The target was a DUF6706 family protein from Sphingobacterium. Its binding site was a largely helical surface on which hydrophobic side chains lay among acidic and basic ones, and the binder was a 115-residue nanobody.

Target sequence: MNNKEALQNEFGQKVPDGVLSTQLIKAGLDPEHDFDPTTEENSKKMDLALAGLLFWICTSRKSIKELDFQVTQSDVDDWLKLRSVLLKRWGMPNELDNDPVIESTSDLW

Starting nanobody: QLQLVESGGGLVQAGGSMRLSCAASRNTFAYEVGWHRQAPGKQRELVAKILARGTDYADSVKGRFTISRDNTKNTVYLQMNSLKVEDTAVYYCAAESLATGETYWGQGTQVTVSS

A model of the two together, with the target as the first chain:
């Protein structure tokens, strides 16, 4: 399966292909390349693509119009917690944290 | 509202393999899902857990058991290899909300390992 299919399967609910591709490209993955779950670098990039997807779903007004399923406040709470876990797994800053972000360190990622 | 149903249990000879399934009534991709087991006269214990693609295992099952998830089917699996008599227990599926900590439990499936 390719990276777009892998992200779709990880989320488990239908997301428009364009949204999946955008999040994958932002994370540094080609949507059409084969998904390789055995490399740490690809695993990191897929986790970051998922984190970006969750952020888009939970914070974007466009997600209400482009998704064919309801997003409850409970979903938002759980999904933002999962996003926090994914970012922390790879040492990435979370812009929803209250702590100050150290700009020089964040720029290296 | 989240309902979990385990299946795949039964009788198996020691050294054998068995796969358990935990079917959820809705998508659980953002839940920490785990398998627990309770042997007669023993406390319920965590066997394996999964959150996204991250997994963790009890020491007693490492290298023998594998937890996996297919979110397109709302199902979590436990592949059990090299089964031992001490693996005999009722196996329960549980899903924990990350935001609230609320945990939903299945009814359990019996696994019996005969020598």
């Amino acid at each position: 399966m390719n990276n777009k299919e892998a992200l779709q399967n990880e989320f488990g609910q239908k997301v428009p292909d364009g949204v999946l591709s955008t999040q994958l490209i932002k994370a540094g993955l080609d949507p059409e390349h084969d998904f390789d779950p055995t490399t740490e670098e690809n695993s990191k990039k897929m986790d970051l693509a998922l984190a970006g997807l969750l952020f888009w779903i939970c914070t974007s007004r466009k997600s209400i119009k482009e998704l064919d399923f309801q997003v409850t406040q409970s979903d938002v709470d759980d999904w933002l917690k999962l996003r926090s876990v994914l970012l922390k797994r790879w040492g990435m800053p979370n812009e929803l944290d209250n702590d100050p972000v150290i700009e020089s360190t964040s720029d290296l990622w | 509202q989240l309902q979990l149903v385990e299946s795949g249990g039964g009788l198996v000879q020691a050294g054998g393999s068995m796969r358990l399934s935990c079917a959820a009534s809705r998508n659980t991709f953002a839940y920490e899902v785990g398998w627990h087991r309770q042997a007669p006269g023993k406390q319920r214990e965590l066997v394996a857990k999964i959150l996204a693609r991250g997994t963790d295992y009890a020491d007693s099952v490492k290298g023998r058991f594998t937890i996996s998830r297919d979110n397109t089917k709302n199902t979590v699996y436990l592949q059990m290899n090299s089964l031992k008599v001490e693996d005999t227990a009722v196996y329960y599926c549980a899903a924990e909300s990350l935001a609230t900590g609320e945990t939903y439990w299945g009814q359990g499936t019996q696994v019996t390992v005969s020598s």

All structures and outcomes were computed rather than measured, with each effect judged by comparing the scores of predicted interfaces.

The first step made the change L98->W in the binder's CDR3, where leucine lay against target K81 and L82 and its backbone hydrogen-bonded to D78. The change was predicted to be harmful. Tryptophan kept the bond and the K81 contact but touched target V85 instead of L82, suggesting that the larger ring sat less well on this helix.

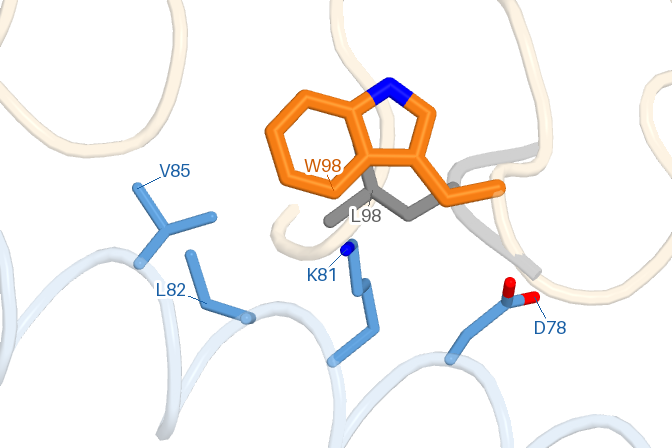
L98->W beside target D78, K81, L82 and V85, with the old side chain gray, the new one orange and target residues blue. In every panel, a dashed line is a polar contact in that particular model; a bond that most other predictions lack is treated as absent in the text.

The next step paired A30->H in CDR1 with A52->Y in CDR2. Binder A30 rested on target D78 and L82, while A52 only grazed target E10, L82 and L86. The variant was far inferior by the score and could not be placed reliably. Either ring may have been too large for an alanine's space.

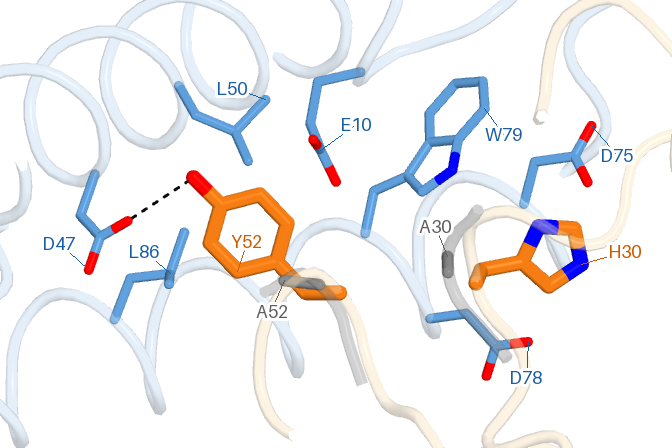
A30->H and A52->Y near target E10, D78, W79 and L86.

F29->Y and L51->S came together. Binder F29 sat among target F11, L50, L54, W79 and L82, and binder L51 met target L82 and V85, with a backbone hydrogen bond to R89. The pair was predicted to be very harmful, leaving no dependable binding geometry. A hydroxyl in a hydrophobic patch, the loss of leucine's packing, or both could have been responsible.

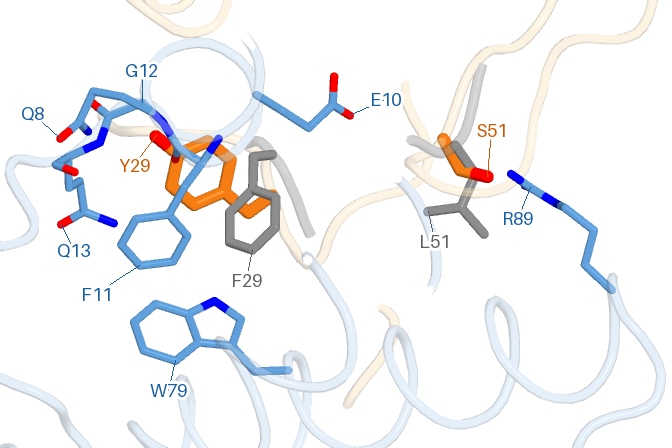
F29->Y and L51->S, laid onto the earlier pose, with target F11, W79 and R89.

Another step combined R53->T, L98->D and A99->D. Binder R53 lay along target E10 and M46, hydrogen-bonded to S43 and formed a salt bridge with D47. Binder L98 and A99 together covered target D77, D78, K81 and L82. This design proved far inferior by the score, and its placement was uncertain. It removed a positive charge and added negative ones near target aspartates, a plausible electrostatic mismatch.

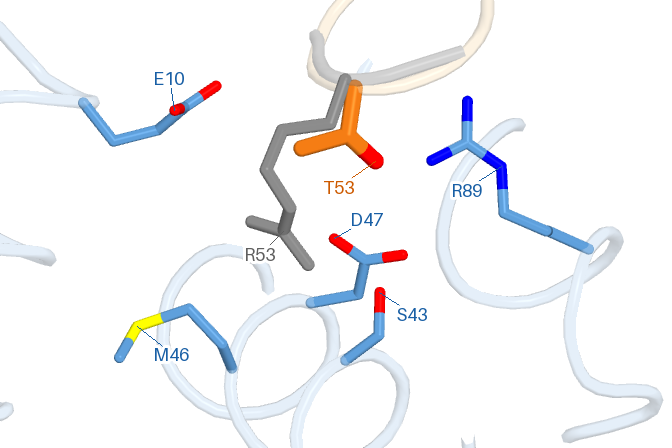
R53->T, laid onto the earlier pose, with target E10, S43, M46 and D47.

A30->F altered only the alanine that touched target D78 and L82. It was predicted to be very harmful, and no convincing complex emerged. This single change suggested that position 30 had too little room for an aromatic ring.

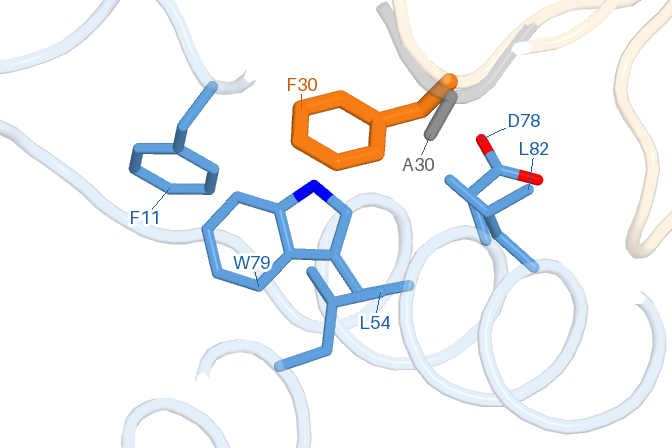
A30->F among target F11, L54, D78, W79 and L82.

Y31->K replaced a CDR1 tyrosine that just brushed target D78. By the score it was far inferior to the best design so far, still the starting one, and its pose was unreliable. So faint an original contact did not explain the loss.

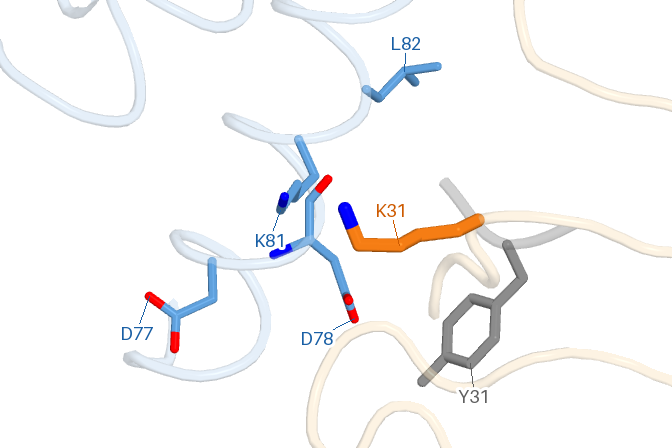
Y31->K, laid onto the earlier pose, with target D77, D78, K81 and L82.

R53->K exchanged the arginine that bonded to target S43 and D47 for another positive residue. The swap was predicted to be very harmful, leaving the binder without a trustworthy position. Charge alone was apparently insufficient, perhaps because lysine lacks arginine's reach and its flat array of hydrogen-bond donors.

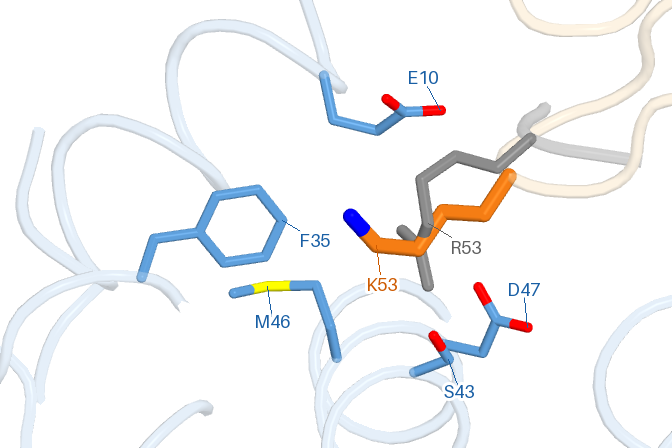
R53->K near target E10, F35, S43, M46 and D47.

A99->S changed a CDR3 alanine that leaned on target D77 and D78 and bonded to D78 through its backbone. It was predicted to be harmless, with no clear gain, and was not carried forward. Serine added a hydrogen bond to target D78, but binder L98 lost its own bond to that residue and binder L51 lost contact with target V85. These effects may have cancelled.

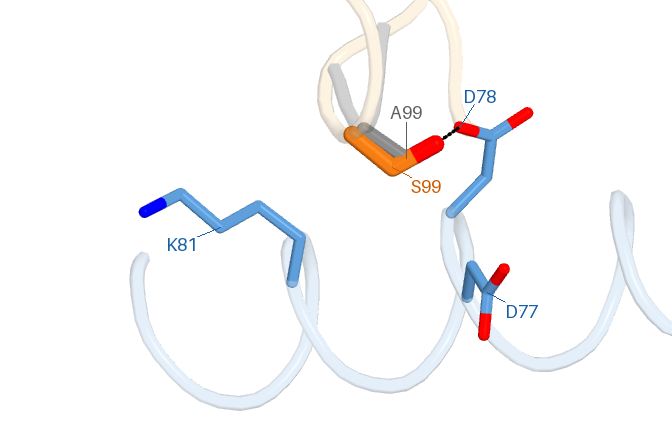
A99->S beside target D77, D78 and K81.

N27->Q and A30->Y were tried together in CDR1, where the asparagine touched target Q13 and the alanine touched D78 and L82. The result was far inferior by the score, with no reliable arrangement of the two proteins. Crowding at position 30 would fit the earlier results, although the glutamine's share was unknown.

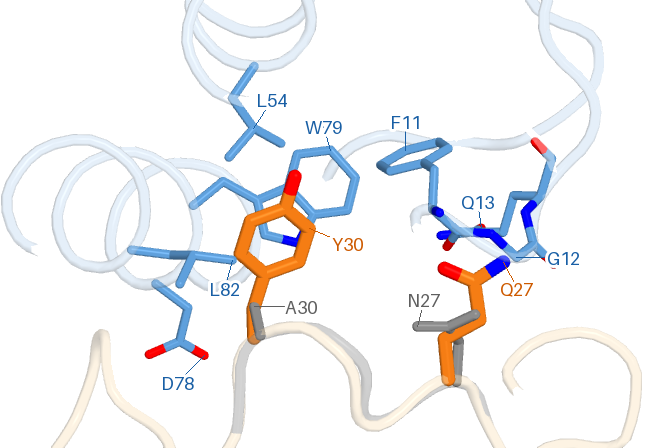
N27->Q and A30->Y, laid onto the earlier pose, with target Q13, D78, W79 and L82.

F29->R, R53->Q and L98->W spanned all three loops, at residues that met the target's patch around F11, its acidic D47, and its K81 and L82, respectively. The combination was predicted to be very harmful and gave no credible complex. The tryptophan had already hurt alone, and placing a charge among hydrophobic residues or removing a salt bridge could have added to the cost.

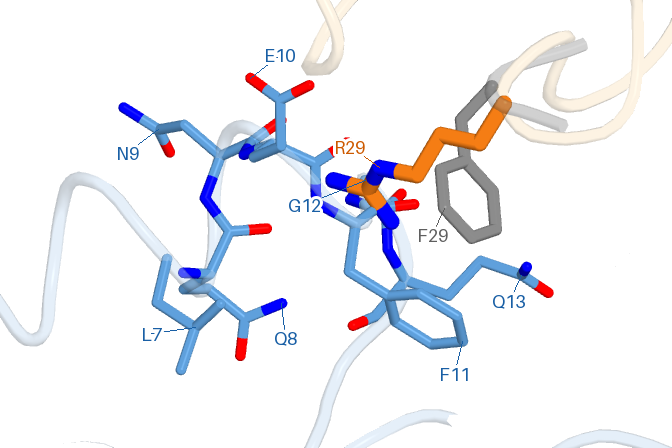
F29->R, laid onto the earlier pose, with target E10, F11, G12 and Q13.

F29->W changed only the phenylalanine surrounded by target F11, L50, L54, W79 and L82. The score rated it far inferior, and its contacts could not be assigned with confidence. Since tryptophan is also aromatic and largely hydrophobic, its size or shape was the likely problem.

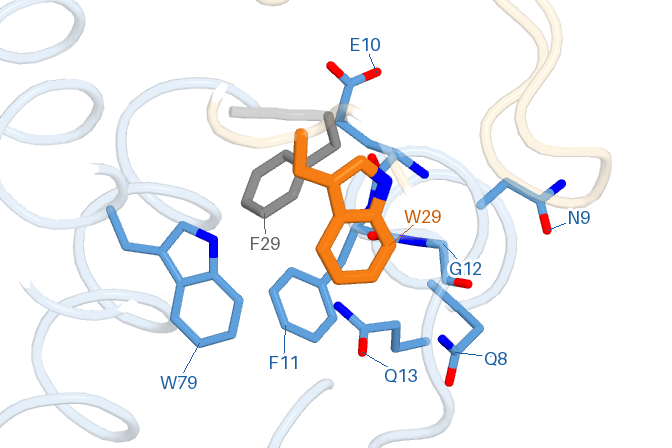
F29->W, laid onto the earlier pose, with target E10, F11, Q13 and W79.

The following step joined F29->V, A30->G and D56->E. Binder F29 occupied the hydrophobic patch, A30 met target D78 and L82, and binder D56 in CDR2 had no lasting contact with the target. Together the changes were predicted to be very harmful, and the pose became uncertain. Shrinking two neighbours at once may have left CDR1 poorly supported, but an indirect effect of position 56 could not be excluded.

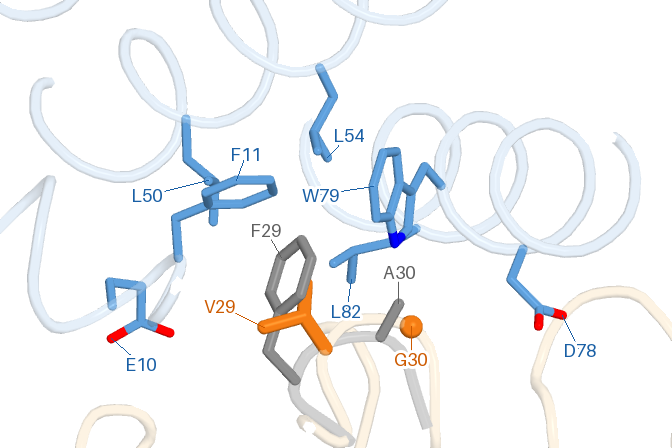
F29->V and A30->G, laid onto the earlier pose, with target F11, D78, W79 and L82.

R26->K replaced a CDR1 arginine that only skimmed target D75. The change was predicted to be harmless, scoring about level, and was not kept. Lysine made no persistent contact, consistent with a peripheral position that contributed little.

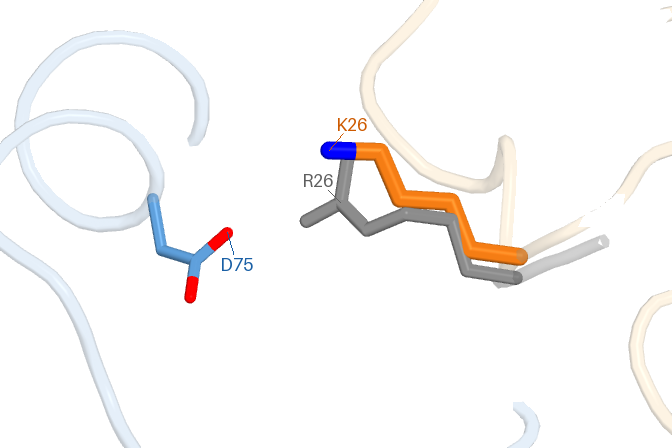
R26->K near target D75.

Y31->F, S97->Q and A99->S were then combined. All three old residues faced target D78: the tyrosine brushed it, the serine hydrogen-bonded to it, and the alanine lay against it and D77. This variant was superior by the score and became the best design so far. Binder Q97 both bonded to and pressed against target D78, binder S99 added a hydrogen bond to it, and F31 made no stable contact. The binder gave up the contacts of N27 with target Q13 and of A30 with target L82, along with the backbone bond from L98. Fuller engagement of D78 probably outweighed these losses. A99->S had been neutral alone, so the gain seemed to need at least one of the other changes.

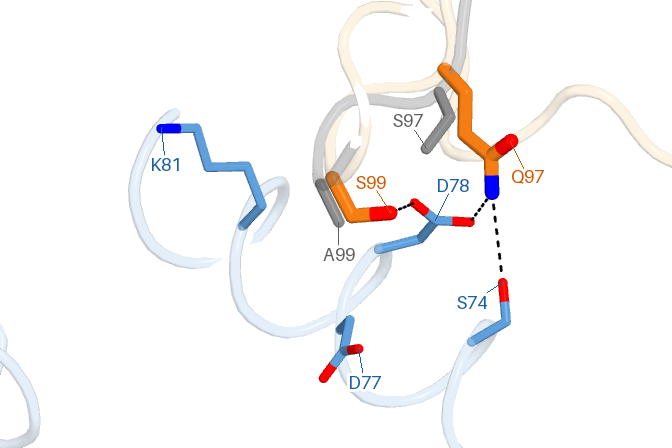
S97->Q and A99->S beside target S74, D77, D78 and K81.

On that new background came A30->Y, Q97->N and L98->Y. The alanine and glutamine contacted target D78, and the leucine lay on K81 and L82. The set was predicted to be very harmful and produced no reliable pose. Rings at positions 30 and 98 had each hurt before, so crowding was plausible, while the effect of the shorter amide could not be separated.

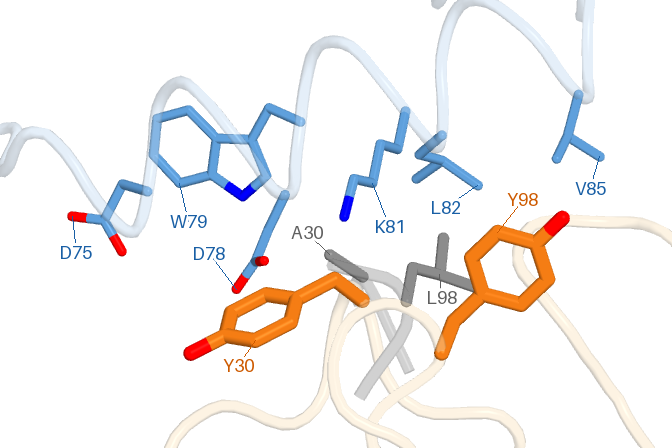
A30->Y and L98->Y near target D78, W79, K81, L82 and V85.

A30->G removed the methyl group from the residue resting on target D78. It was predicted to be helpful and was carried into the best design so far. Glycine only lightly touched target D78 and W79, while binder A52 now settled against target L82. A smaller, more flexible residue may have let the loops seat differently.

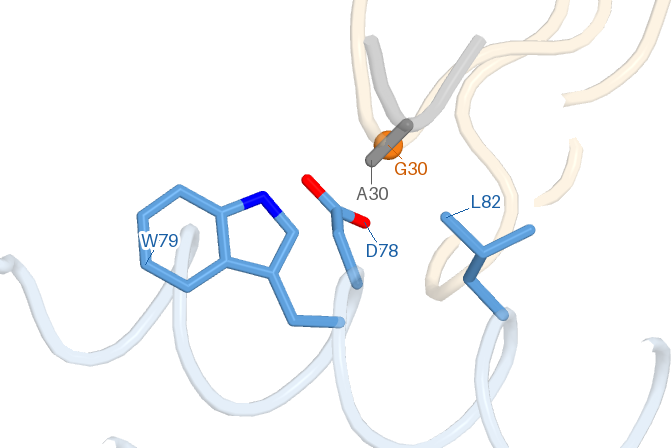
A30->G beside target D78, W79 and L82.

F29->V was next paired with G30->A. The phenylalanine then contacted target E10, F11, L50, L54, W79 and L82, and the glycine grazed D78 and W79. The pair was superior by the score, and both changes were kept. Valine lay against target F11 alone, and alanine returned to D78. Binder N27 gained a hydrogen bond to the backbone of target F11, binder A52 moved from target L82 to L86, and binder R53 traded its hydrogen bonds to target S43 for a salt bridge with E10. This rearrangement may have repaid the lost hydrophobic contact. Valine had fared very badly alongside G30 and E56 in the starting background, so its value appeared to depend on the rest of the binder.

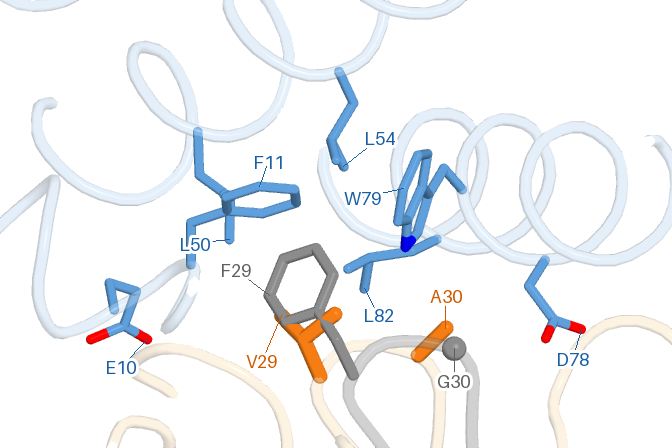
F29->V and G30->A among target E10, F11, L50, L54, D78, W79 and L82.

That design was the best overall. It differed from the start by F29->V, Y31->F, S97->Q and A99->S, was far superior to it by the score, and had a confidently predicted interface.

Final nanobody: QLQLVESGGGLVQAGGSMRLSCAASRNTVAFEVGWHRQAPGKQRELVAKILARGTDYADSVKGRFTISRDNTKNTVYLQMNSLKVEDTAVYYCAAEQLSTGETYWGQGTQVTVSS

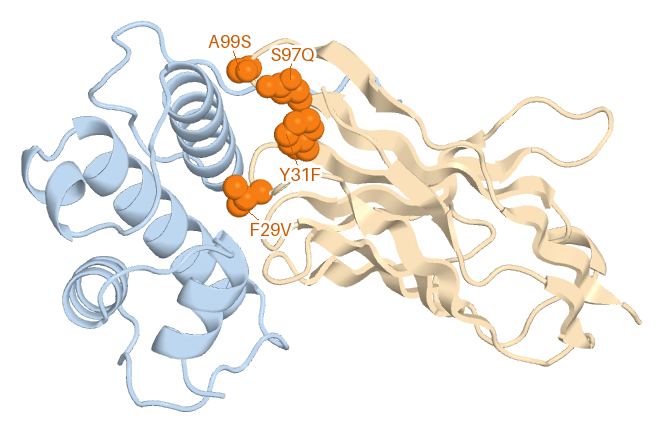
The whole final complex, with the target pale blue, the binder pale orange and the side chains that differ from the start as orange spheres.

The predictions favored a binder that met this target's acidic residues with hydrogen-bond donors and its hydrophobic ones with modest side chains. Arginine at binder position 53 served target E10, S43, M46 and D47, and even lysine could not replace it. Neutral polar Q97 and S99 engaged target D78, although they arrived together with F31 and could not be credited individually. Binder L51 and L98 covered target L82, and a small A52 fitted against target L86. Further hydrogen bonds ran from the binder's L51 backbone to target R89, and from binder N27 and framework N71 to the target backbone at F11 and E10.

In CDR1, the predictions favored a nonpolar residue no larger than phenylalanine at position 29 and alanine or glycine at 30, with V29 and A30 the best pairing tried. They argued against rings at 30, tryptophan at 29 or 98, and lysine in place of the aromatic residue at 31. Acidic side chains facing target D77 and D78 also looked worth avoiding, though that evidence came only from combined changes.